Engineer: The target is a translation elongation factor EFG/EF2 domain-containing protein from Pedobacter, possibly just one domain: MEAVRIKSDIIEAKEFNHINAYLANWDLSPVEGKALYAGAMNRAYAHLKIKMYKSLNNDSNVIWNVPEIELPIEFRSTIVAGLSFFLNYLEGIKGQSILLTFEINDGGYHAVDSELAGFNRVTTRAIISCFDPDHFEFKAHRVFRQTSFRGYNAEF

The starting design is a 67-residue minibinder: DEDEIEWLRIFPGRYGDELTIFAVMRYRDRDTGDINVIIFSLSRLKKLPKRVQKKVLAALAAALENQ

Backbone model:
């Protein structure tokens, strides 16, 4: 077991803590994850599906495979910030520069309920799900069932 | 003997709607050999141990001098 310890009061860093051993051993081969976030009473609703892997370019990049009508531009900068935070977290774990490609392969919002904070949280959760797909399964599944009458179809 | 910093990066980020500046620092504890990674907002630098504060400030000063 790698003896890498994270010291942070940043919520995202605390949430990543349980995947540190996976991250230390990850060879940057493709991983996929998805998540849904719904705050109290379904406020801050967001969902996201990502794929990430070693970049073949000279820099890290994001590929948006979701049209802007389904994932508006105002949420994208928050998603990118969350991906950037993860990349720097990973570089700290590995002790070296890392170049990743992130594919955003699905995403959605609710016109009334979605907020930027929800996309920050769902980005973190989608990343975690790349390495521990069952971590949020119970909570996400329970939330989906509670909100299924809103016409949202999810298979978490 | 002091802990050795093996990796230190300062990077912009967002927390909700607000822009912030984060730091990630990797260091090895000389007594245990354990690798520690500290991740923090620069706005909370003063809450860290003094020796860490000094190293972060020295790294920032060096970066500015190289501009």
């Amino acid at each position: 077991m790698e003896a890498v310890r994270i010291k942070s009061d940043i919520i995202e860093a605390k949430e990543f803590n349980h995947i540190n051993a996976y991250l230390a051993n990850w060879d940057l081969s493709p991983v996929e994850g998805k998540a849904l976030y719904a705050g109290a009473m379904n406020r801050a609703y967001a969902h996201l599906k990502i794929k990430m892997y070693k970049s073949l370019n000279n820099d890290s990049n994001v590929i948006w495979n979701v049209p802007e009508i389904e994932l508006p531009i105002e949420f994208r900068s928050t998603i990118v910030a969350g991906l950037s935070f993860f990349l720097n977290y990973l570089e700290g774990i590995k002790g070296q520069s890392i170049l990743l490609t992130f594919e955003i392969n699905d995403g959605g919002y609710h016109a009334v309920d979605s907020e930027l904070a929800g996309f920050n949280r769902v980005t973190t959760r989608a990343i975690i799900s790349c390495f521990d797909p069952d971590h949020f399964e119970f909570k996400a599944h329970r939330v989906f069932r509670q909100t299924s009458f809103r016409g949202y179809n999810a298979e978490f | 003997d002091e802990d050795e910093i093996e990796w230190l990066r300062i990077f912009p980020g967002r927390y909700g709607d607000e822009l912030t500046i984060f730091a990630v620092m990797r260091y090895r504890d000389r007594d245990t050999g354990d690798i520690n990674v500290i991740i923090f907002s620069l706005s909370r630098l003063k809450k860290l141990p003094k020796r860490v504060q000094k190293k972060v400030l020295a790294a920032l000063a060096a970066a500015l001098e190289n501009q």

Where do they meet?

Analyst: Binder strands lie against the target's N-terminal stretch and the helix carrying Phe85, Tyr89 and Gly92. Every structure and outcome here is a computed prediction, not a laboratory measurement. Each trial modifies the best binder so far, the template.

Engineer: Binder Arg44 makes a salt bridge with target Asp9. Is the Arg44Ala variant a stronger binder?

Analyst: No, it is predicted to bind about as well, so the template stays. Alanine makes no steady contact, suggesting that this bridge is dispensable.

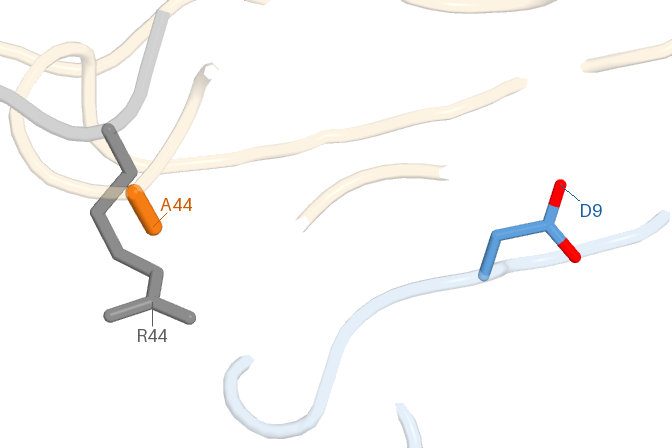
Arg44Ala near target Asp9, with the old side chain gray, the new one orange and target residues blue. Here and below, any dashes link polar atoms that lie close in one sampled model; only those that persist from model to model count as bonds in the text.

Engineer: Binder Asp3 has no steady contact, Arg14 rests on target Ala81, and Tyr15 grazes Ile11 and Glu12. Does Asp3Tyr/Arg14Gln/Tyr15Arg tend to improve or spoil binding?

Analyst: It is predicted to improve it, and becomes the template. Tyr3 brushes target Val4, Gln14 brushes Ser77 and Ala81, and Arg15 brushes Glu12. A positive charge may suit that glutamate, but such faint contacts explain little, and no single swap can take the credit.

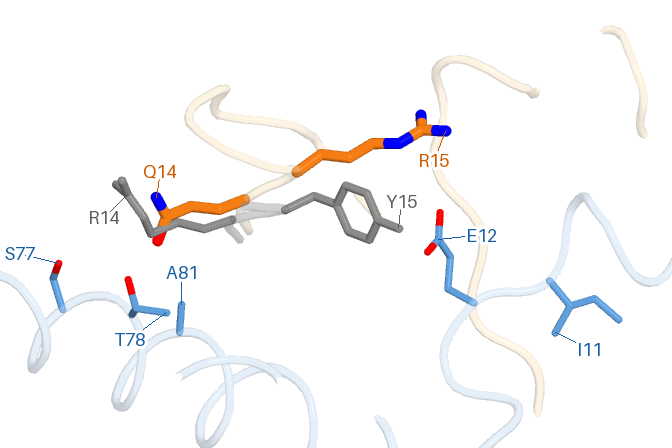
Arg14Gln and Tyr15Arg near target Ile11, Glu12, Ser77, Thr78 and Ala81.

Engineer: Binder Lys47 just reaches target Ile10. Would Lys47Arg hurt binding?

Analyst: No, the prediction is that it helps, and it is carried forward. Arg47 lies against target Ile10 and forms a salt bridge with Asp9, despite the positive Lys7 nearby. Its longer reach probably covers Ile10 better.

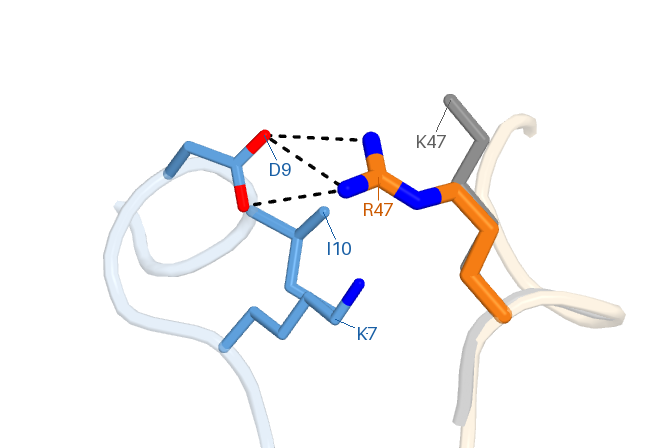
Lys47Arg near target Lys7, Asp9 and Ile10.

Engineer: Binder Tyr3 now has no steady partner, Gln14 sits on target Ala81, and Arg44 on Ile10. Does Tyr3Arg/Gln14Ile/Arg44Lys reduce affinity?

Analyst: Yes, predicted affinity falls, so the template stands. Arg3 finds no partner, Ile14 keeps target Ala81, and Lys44 pairs with Asp9. But the binder shifts, and its Val37 leaves target Tyr89. Lost packing may outweigh the new bridge.

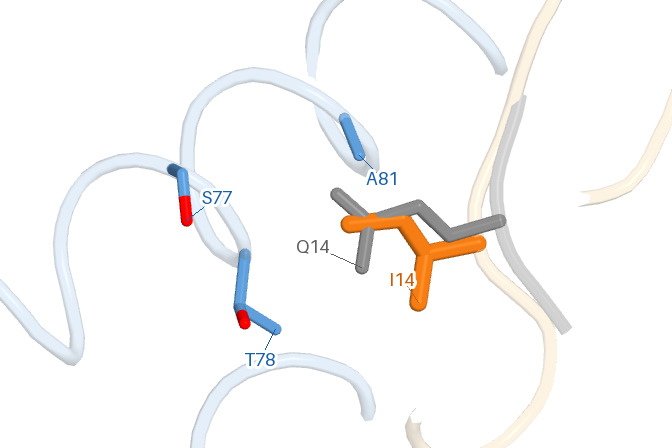
Gln14Ile near target Ser77, Thr78 and Ala81.

Engineer: Binder Ile39 now has a backbone hydrogen bond with target Glu12 and packs against Glu12, Ala13, Phe85 and Tyr89. Imagine a version differing only by Ile39Leu. How does it compare?

Analyst: Its predicted affinity is lower, and it is dropped. Leucine keeps target Ala13 and the aromatic rings, but the backbone bond disappears and the binder moves. Isoleucine branches next to the backbone, which favors a strand and probably helps hold the pairing.

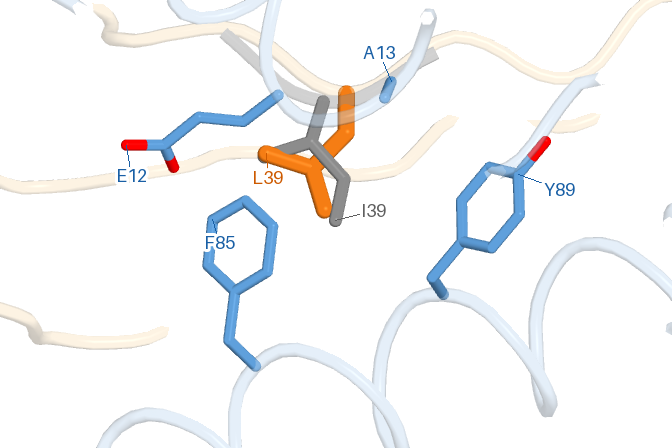
Ile39Leu near target Glu12, Ala13, Phe85 and Tyr89.

Engineer: Binder Arg9 lightly touches target Glu91 and Ser97. Is binding preserved with Arg9Ser?

Analyst: No, it is predicted to weaken, so arginine stays. Serine only skims target Asn88, and the binder slides, losing packing on Ile6, Ile11 and Tyr89. A long positive side chain near Glu91 may help orient it.

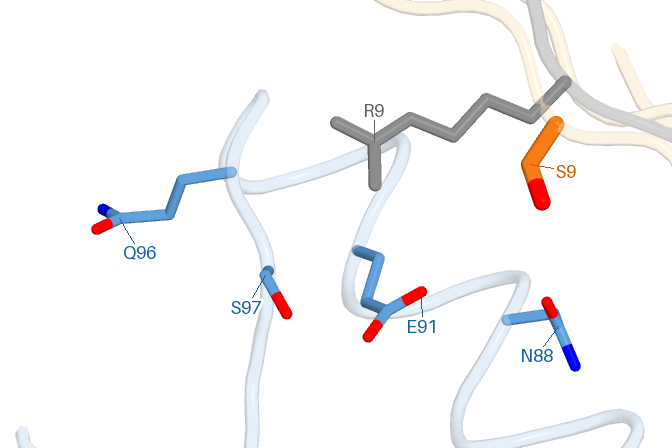
Arg9Ser near target Asn88, Glu91, Gln96 and Ser97.

Engineer: Binder Tyr3 is free, Phe40 grazes target Ile10 and Glu12, and Arg47 holds Asp9 and Ile10. Is Tyr3Phe/Phe40Lys/Arg47His a stronger binder?

Analyst: No, it is predicted to be far weaker and is discarded. Lys40 meets target Ile10, but neither Phe3 nor His47 makes steady contact. The binder shifts, and its Arg15 loses a salt bridge to target Glu12. Histidine may be too short, though the swaps cannot be separated.

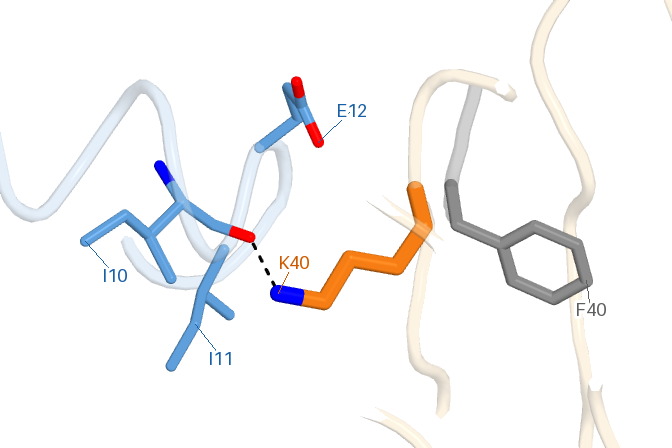
Phe40Lys near target Ile10, Ile11 and Glu12.

Engineer: Binder Val37 nestles against target Tyr89, Gly92 and Ile93. Does Val37Phe improve or spoil binding?

Analyst: It is predicted to spoil it badly, so valine stays. No reliable bound arrangement emerges. A phenyl ring is probably too bulky this close to the helix.

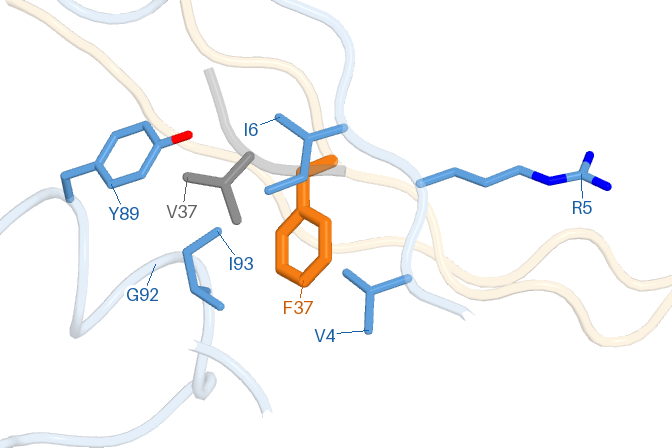
Val37Phe near target Val4, Arg5, Ile6, Tyr89, Gly92 and Ile93.

Engineer: Binder Asp1 brushes target Met1, Gln14 contacts Ala81, and Pro49 lies on Glu2, Val4 and Ile6. Would Asp1Ser/Gln14Leu/Pro49Lys hurt?

Analyst: Yes, it is predicted to hurt, and is not kept. Leu14 adds target Thr78, but Ser1 and Lys49 make no steady contact, and the binder shifts. Losing proline's nonpolar packing is one plausible cause.

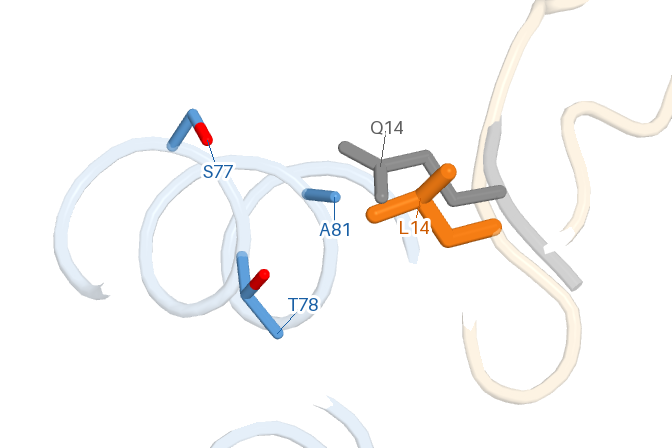
Gln14Leu near target Ser77, Thr78 and Ala81.

Engineer: Binder Trp7 covers target Glu91, Gly92 and Gly95. Does Trp7Phe reduce affinity?

Analyst: Yes, predicted affinity decreases, so tryptophan stays. Phenylalanine touches the same residues, leaving no obvious explanation. Glycines expose the backbone, which a broader ring may cover better.

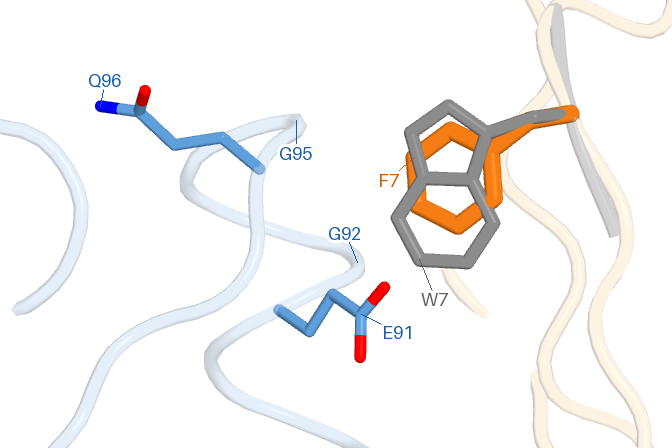
Trp7Phe near target Glu91, Gly92, Gly95 and Gln96.

Engineer: Binder Arg26 hydrogen-bonds to the backbone of target Gly92 and Ile93 and touches Gly95. Tyr3 is free, and Ile39 holds target Glu12, Ala13, Phe85 and Tyr89. How would Tyr3Phe/Arg26Lys/Ile39Val compare?

Analyst: Predicted affinity is lower, and the template remains. Phe3 reaches target Val4, and Val39 keeps its backbone bond but loses Ala13. Lys26 forfeits arginine's hydrogen bonds. Arginine's forked tip may better suit the carbonyls at the helix end, though that swap is not isolated.

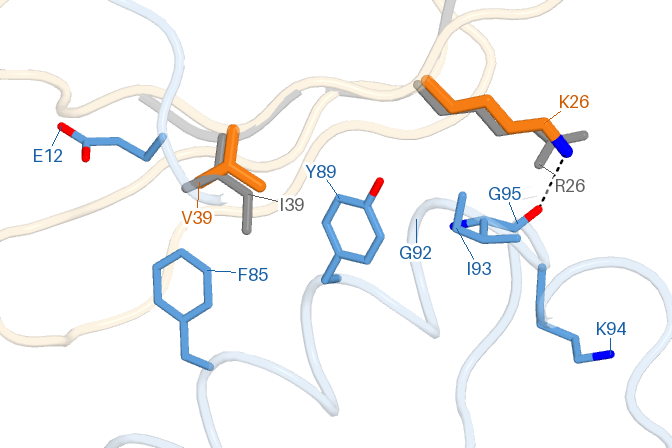
Ile39Val and Arg26Lys near target Glu12, Phe85, Tyr89 and Gly92 through Gly95.

Engineer: Binder Phe11 rests on target Phe85 and Asn88, Trp7 on Glu91 and the glycines, and Arg9 near Glu91 and Ser97. Is binding preserved with Trp7Tyr/Arg9Ser/Phe11Asn?

Analyst: No, it is predicted to drop sharply, so none is kept. Tyr7 and Ser9 hydrogen-bond to target Glu91, but Asn11 abandons Phe85 and the binder repositions. The new polar bonds apparently cannot replace aromatic packing, and Arg9Ser is already unfavorable alone.

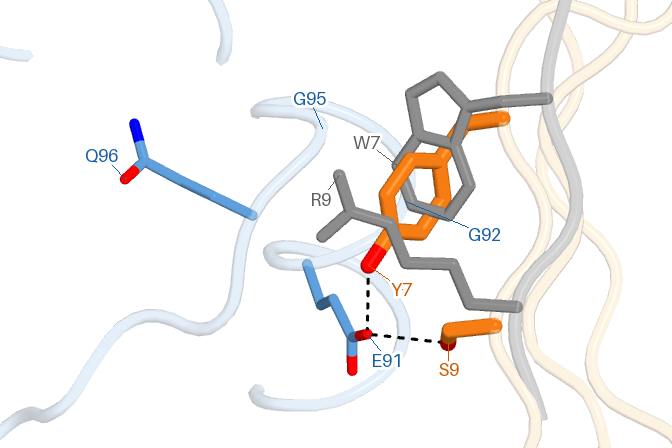
Trp7Tyr and Arg9Ser near target Glu91, Gly92, Gly95 and Gln96, with the old binder laid onto the new pose.

Engineer: Binder Trp7 and Arg9 have those same contacts, and Pro49 lies on target Glu2, Val4 and Ile6. Is Trp7His/Arg9Tyr/Pro49Val a stronger binder?

Analyst: No, it is predicted to be much weaker and is set aside. There is no dependable placement to inspect. Shrinking the ring, removing the charge and replacing the proline could each contribute.

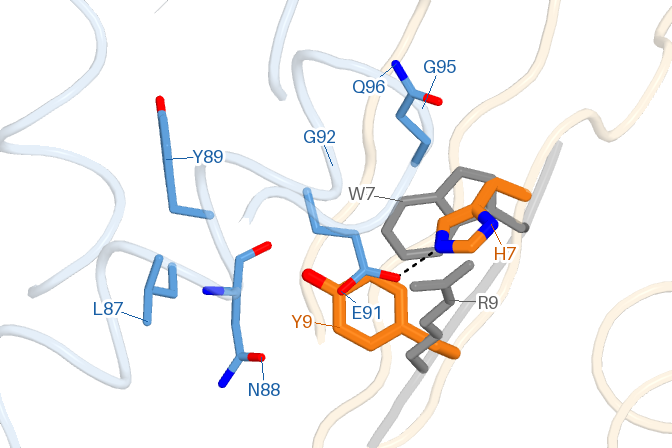
Arg9Tyr and Trp7His near target Leu87, Asn88, Tyr89, Glu91, Gly92, Gly95 and Gln96.

Engineer: Binder Ser41 only skims target Glu12. Does Ser41Lys improve or spoil binding?

Analyst: It is predicted to improve it, giving a new template. Lys41 lies along target Glu12 and forms a salt bridge, while binder Arg15 gains target Glu15 and Phe85. Lysine likely supplies the reach and charge this acidic patch favors.

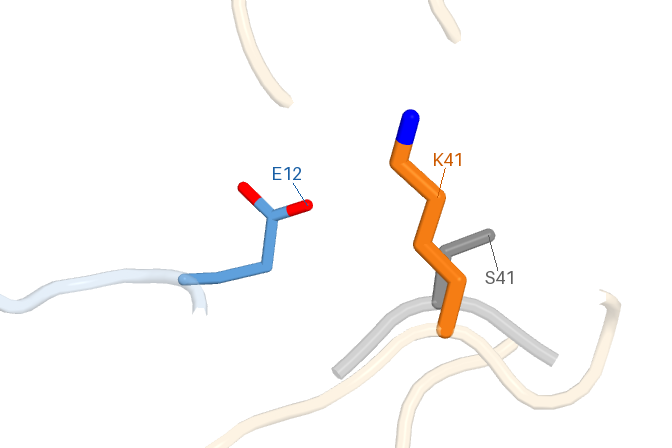
Ser41Lys beside target Glu12.

Engineer: Binder Arg47 pairs with target Asp9 and leans on Ile10. Would Arg47Leu hurt?

Analyst: No real effect is predicted, so the template is unchanged. Leucine loses the bridge but keeps target Ile10, suggesting that nonpolar contact is enough here.

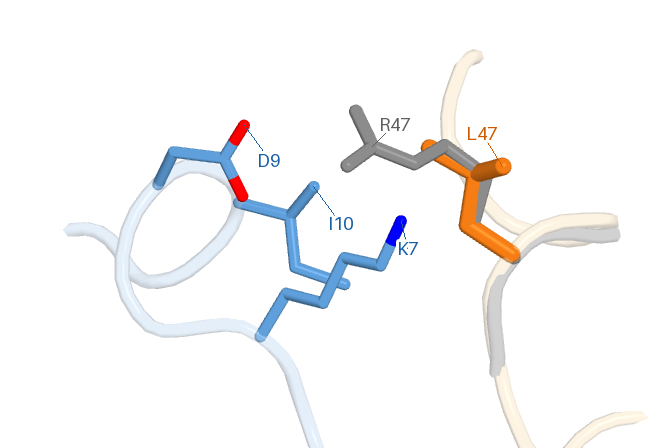
Arg47Leu near target Lys7, Asp9 and Ile10.

Engineer: Binder Phe11 contacts target Phe85 and Asn88, Ile39 holds Glu12, Phe85 and Tyr89, and Pro49 touches Ile6. Does Phe11Tyr/Ile39Pro/Pro49Lys reduce affinity?

Analyst: Yes, predicted affinity falls steeply, and it is rejected. No trustworthy complex emerges. Proline lacks a backbone NH and disrupts strands, making Ile39Pro a likely but unproven cause.

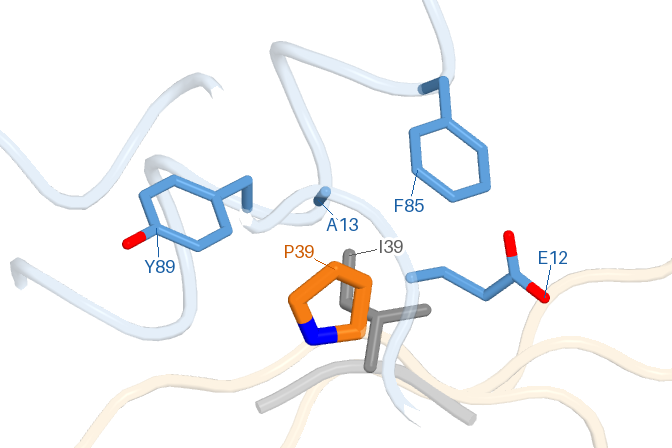
Ile39Pro near target Glu12, Ala13, Phe85 and Tyr89, with the variant laid onto the earlier design's pose.

Engineer: Binder Gly16 grazes target Asn120. How would Gly16Glu compare?

Analyst: Predicted affinity is roughly unchanged, so glycine stays. Glutamate also only grazes target Asn120, so this loop position probably contributes little.

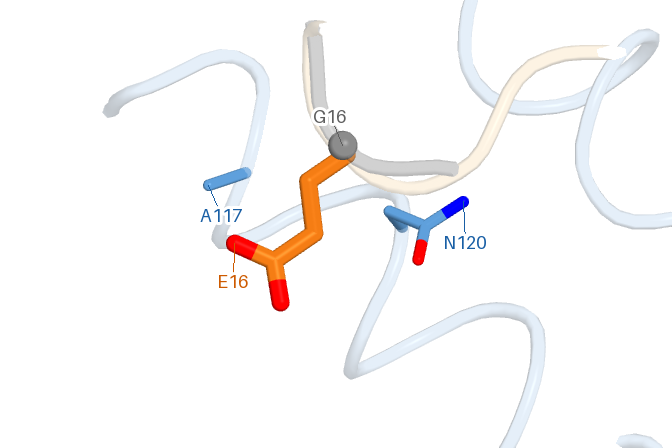
Gly16Glu near target Ala117 and Asn120.

Engineer: Binder Arg44 rests on target Ile10. Is binding preserved with Arg44Lys?

Analyst: Yes, essentially, according to the prediction, and the template stays. Lysine keeps that contact. Together with the alanine result, this suggests a tolerant position.

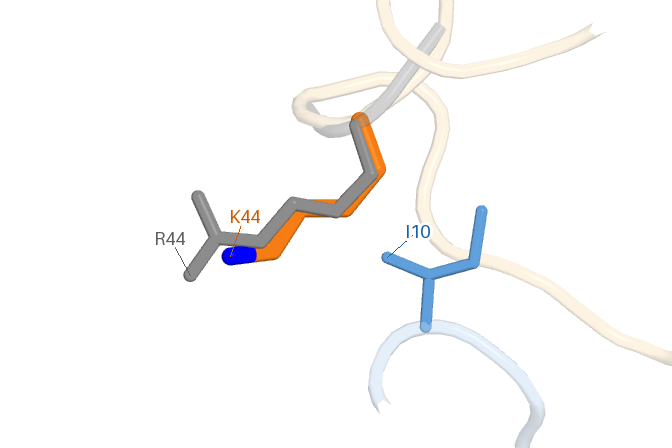
Arg44Lys beside target Ile10.

Engineer: Which design comes out best overall?

Analyst: The one carrying Asp3Tyr/Arg14Gln/Tyr15Arg/Ser41Lys/Lys47Arg, predicted to bind far better than the start, with a confidently modelled interface: DEYEIEWLRIFPGQRGDELTIFAVMRYRDRDTGDINVIIFKLSRLKRLPKRVQKKVLAALAAALENQ

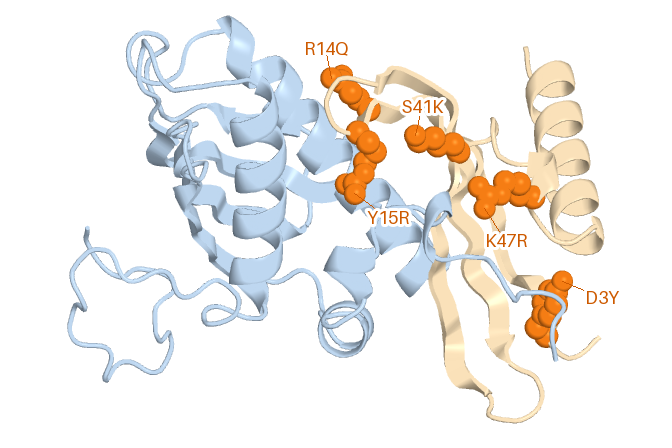
The final complex, with the target pale blue, the binder pale orange and side chains differing from the start as orange spheres.

Engineer: What does this target want from a binder?

Analyst: The predictions favor a closely fitted nonpolar core: compact Val37 against target Tyr89, Gly92 and Ile93, beta-branched Ile39 pairing with the Glu12 backbone, Phe11 on Phe85, and broad Trp7 over the glycines.

Around it, they favor long positive side chains: binder Lys41 and Arg15 at target Glu12, Arg9 near Glu91, and probably Arg26 at the helix end. Binder position 47 seems to need contact with target Ile10, from arginine or leucine, while 16 and 44 appear tolerant.

They disfavor bulk at binder position 37, a smaller ring at 7, serine at 9 and leucine at 39. Replacing Phe11 or Pro49, or putting proline at 39, also looks risky, though those swaps appear only in combinations.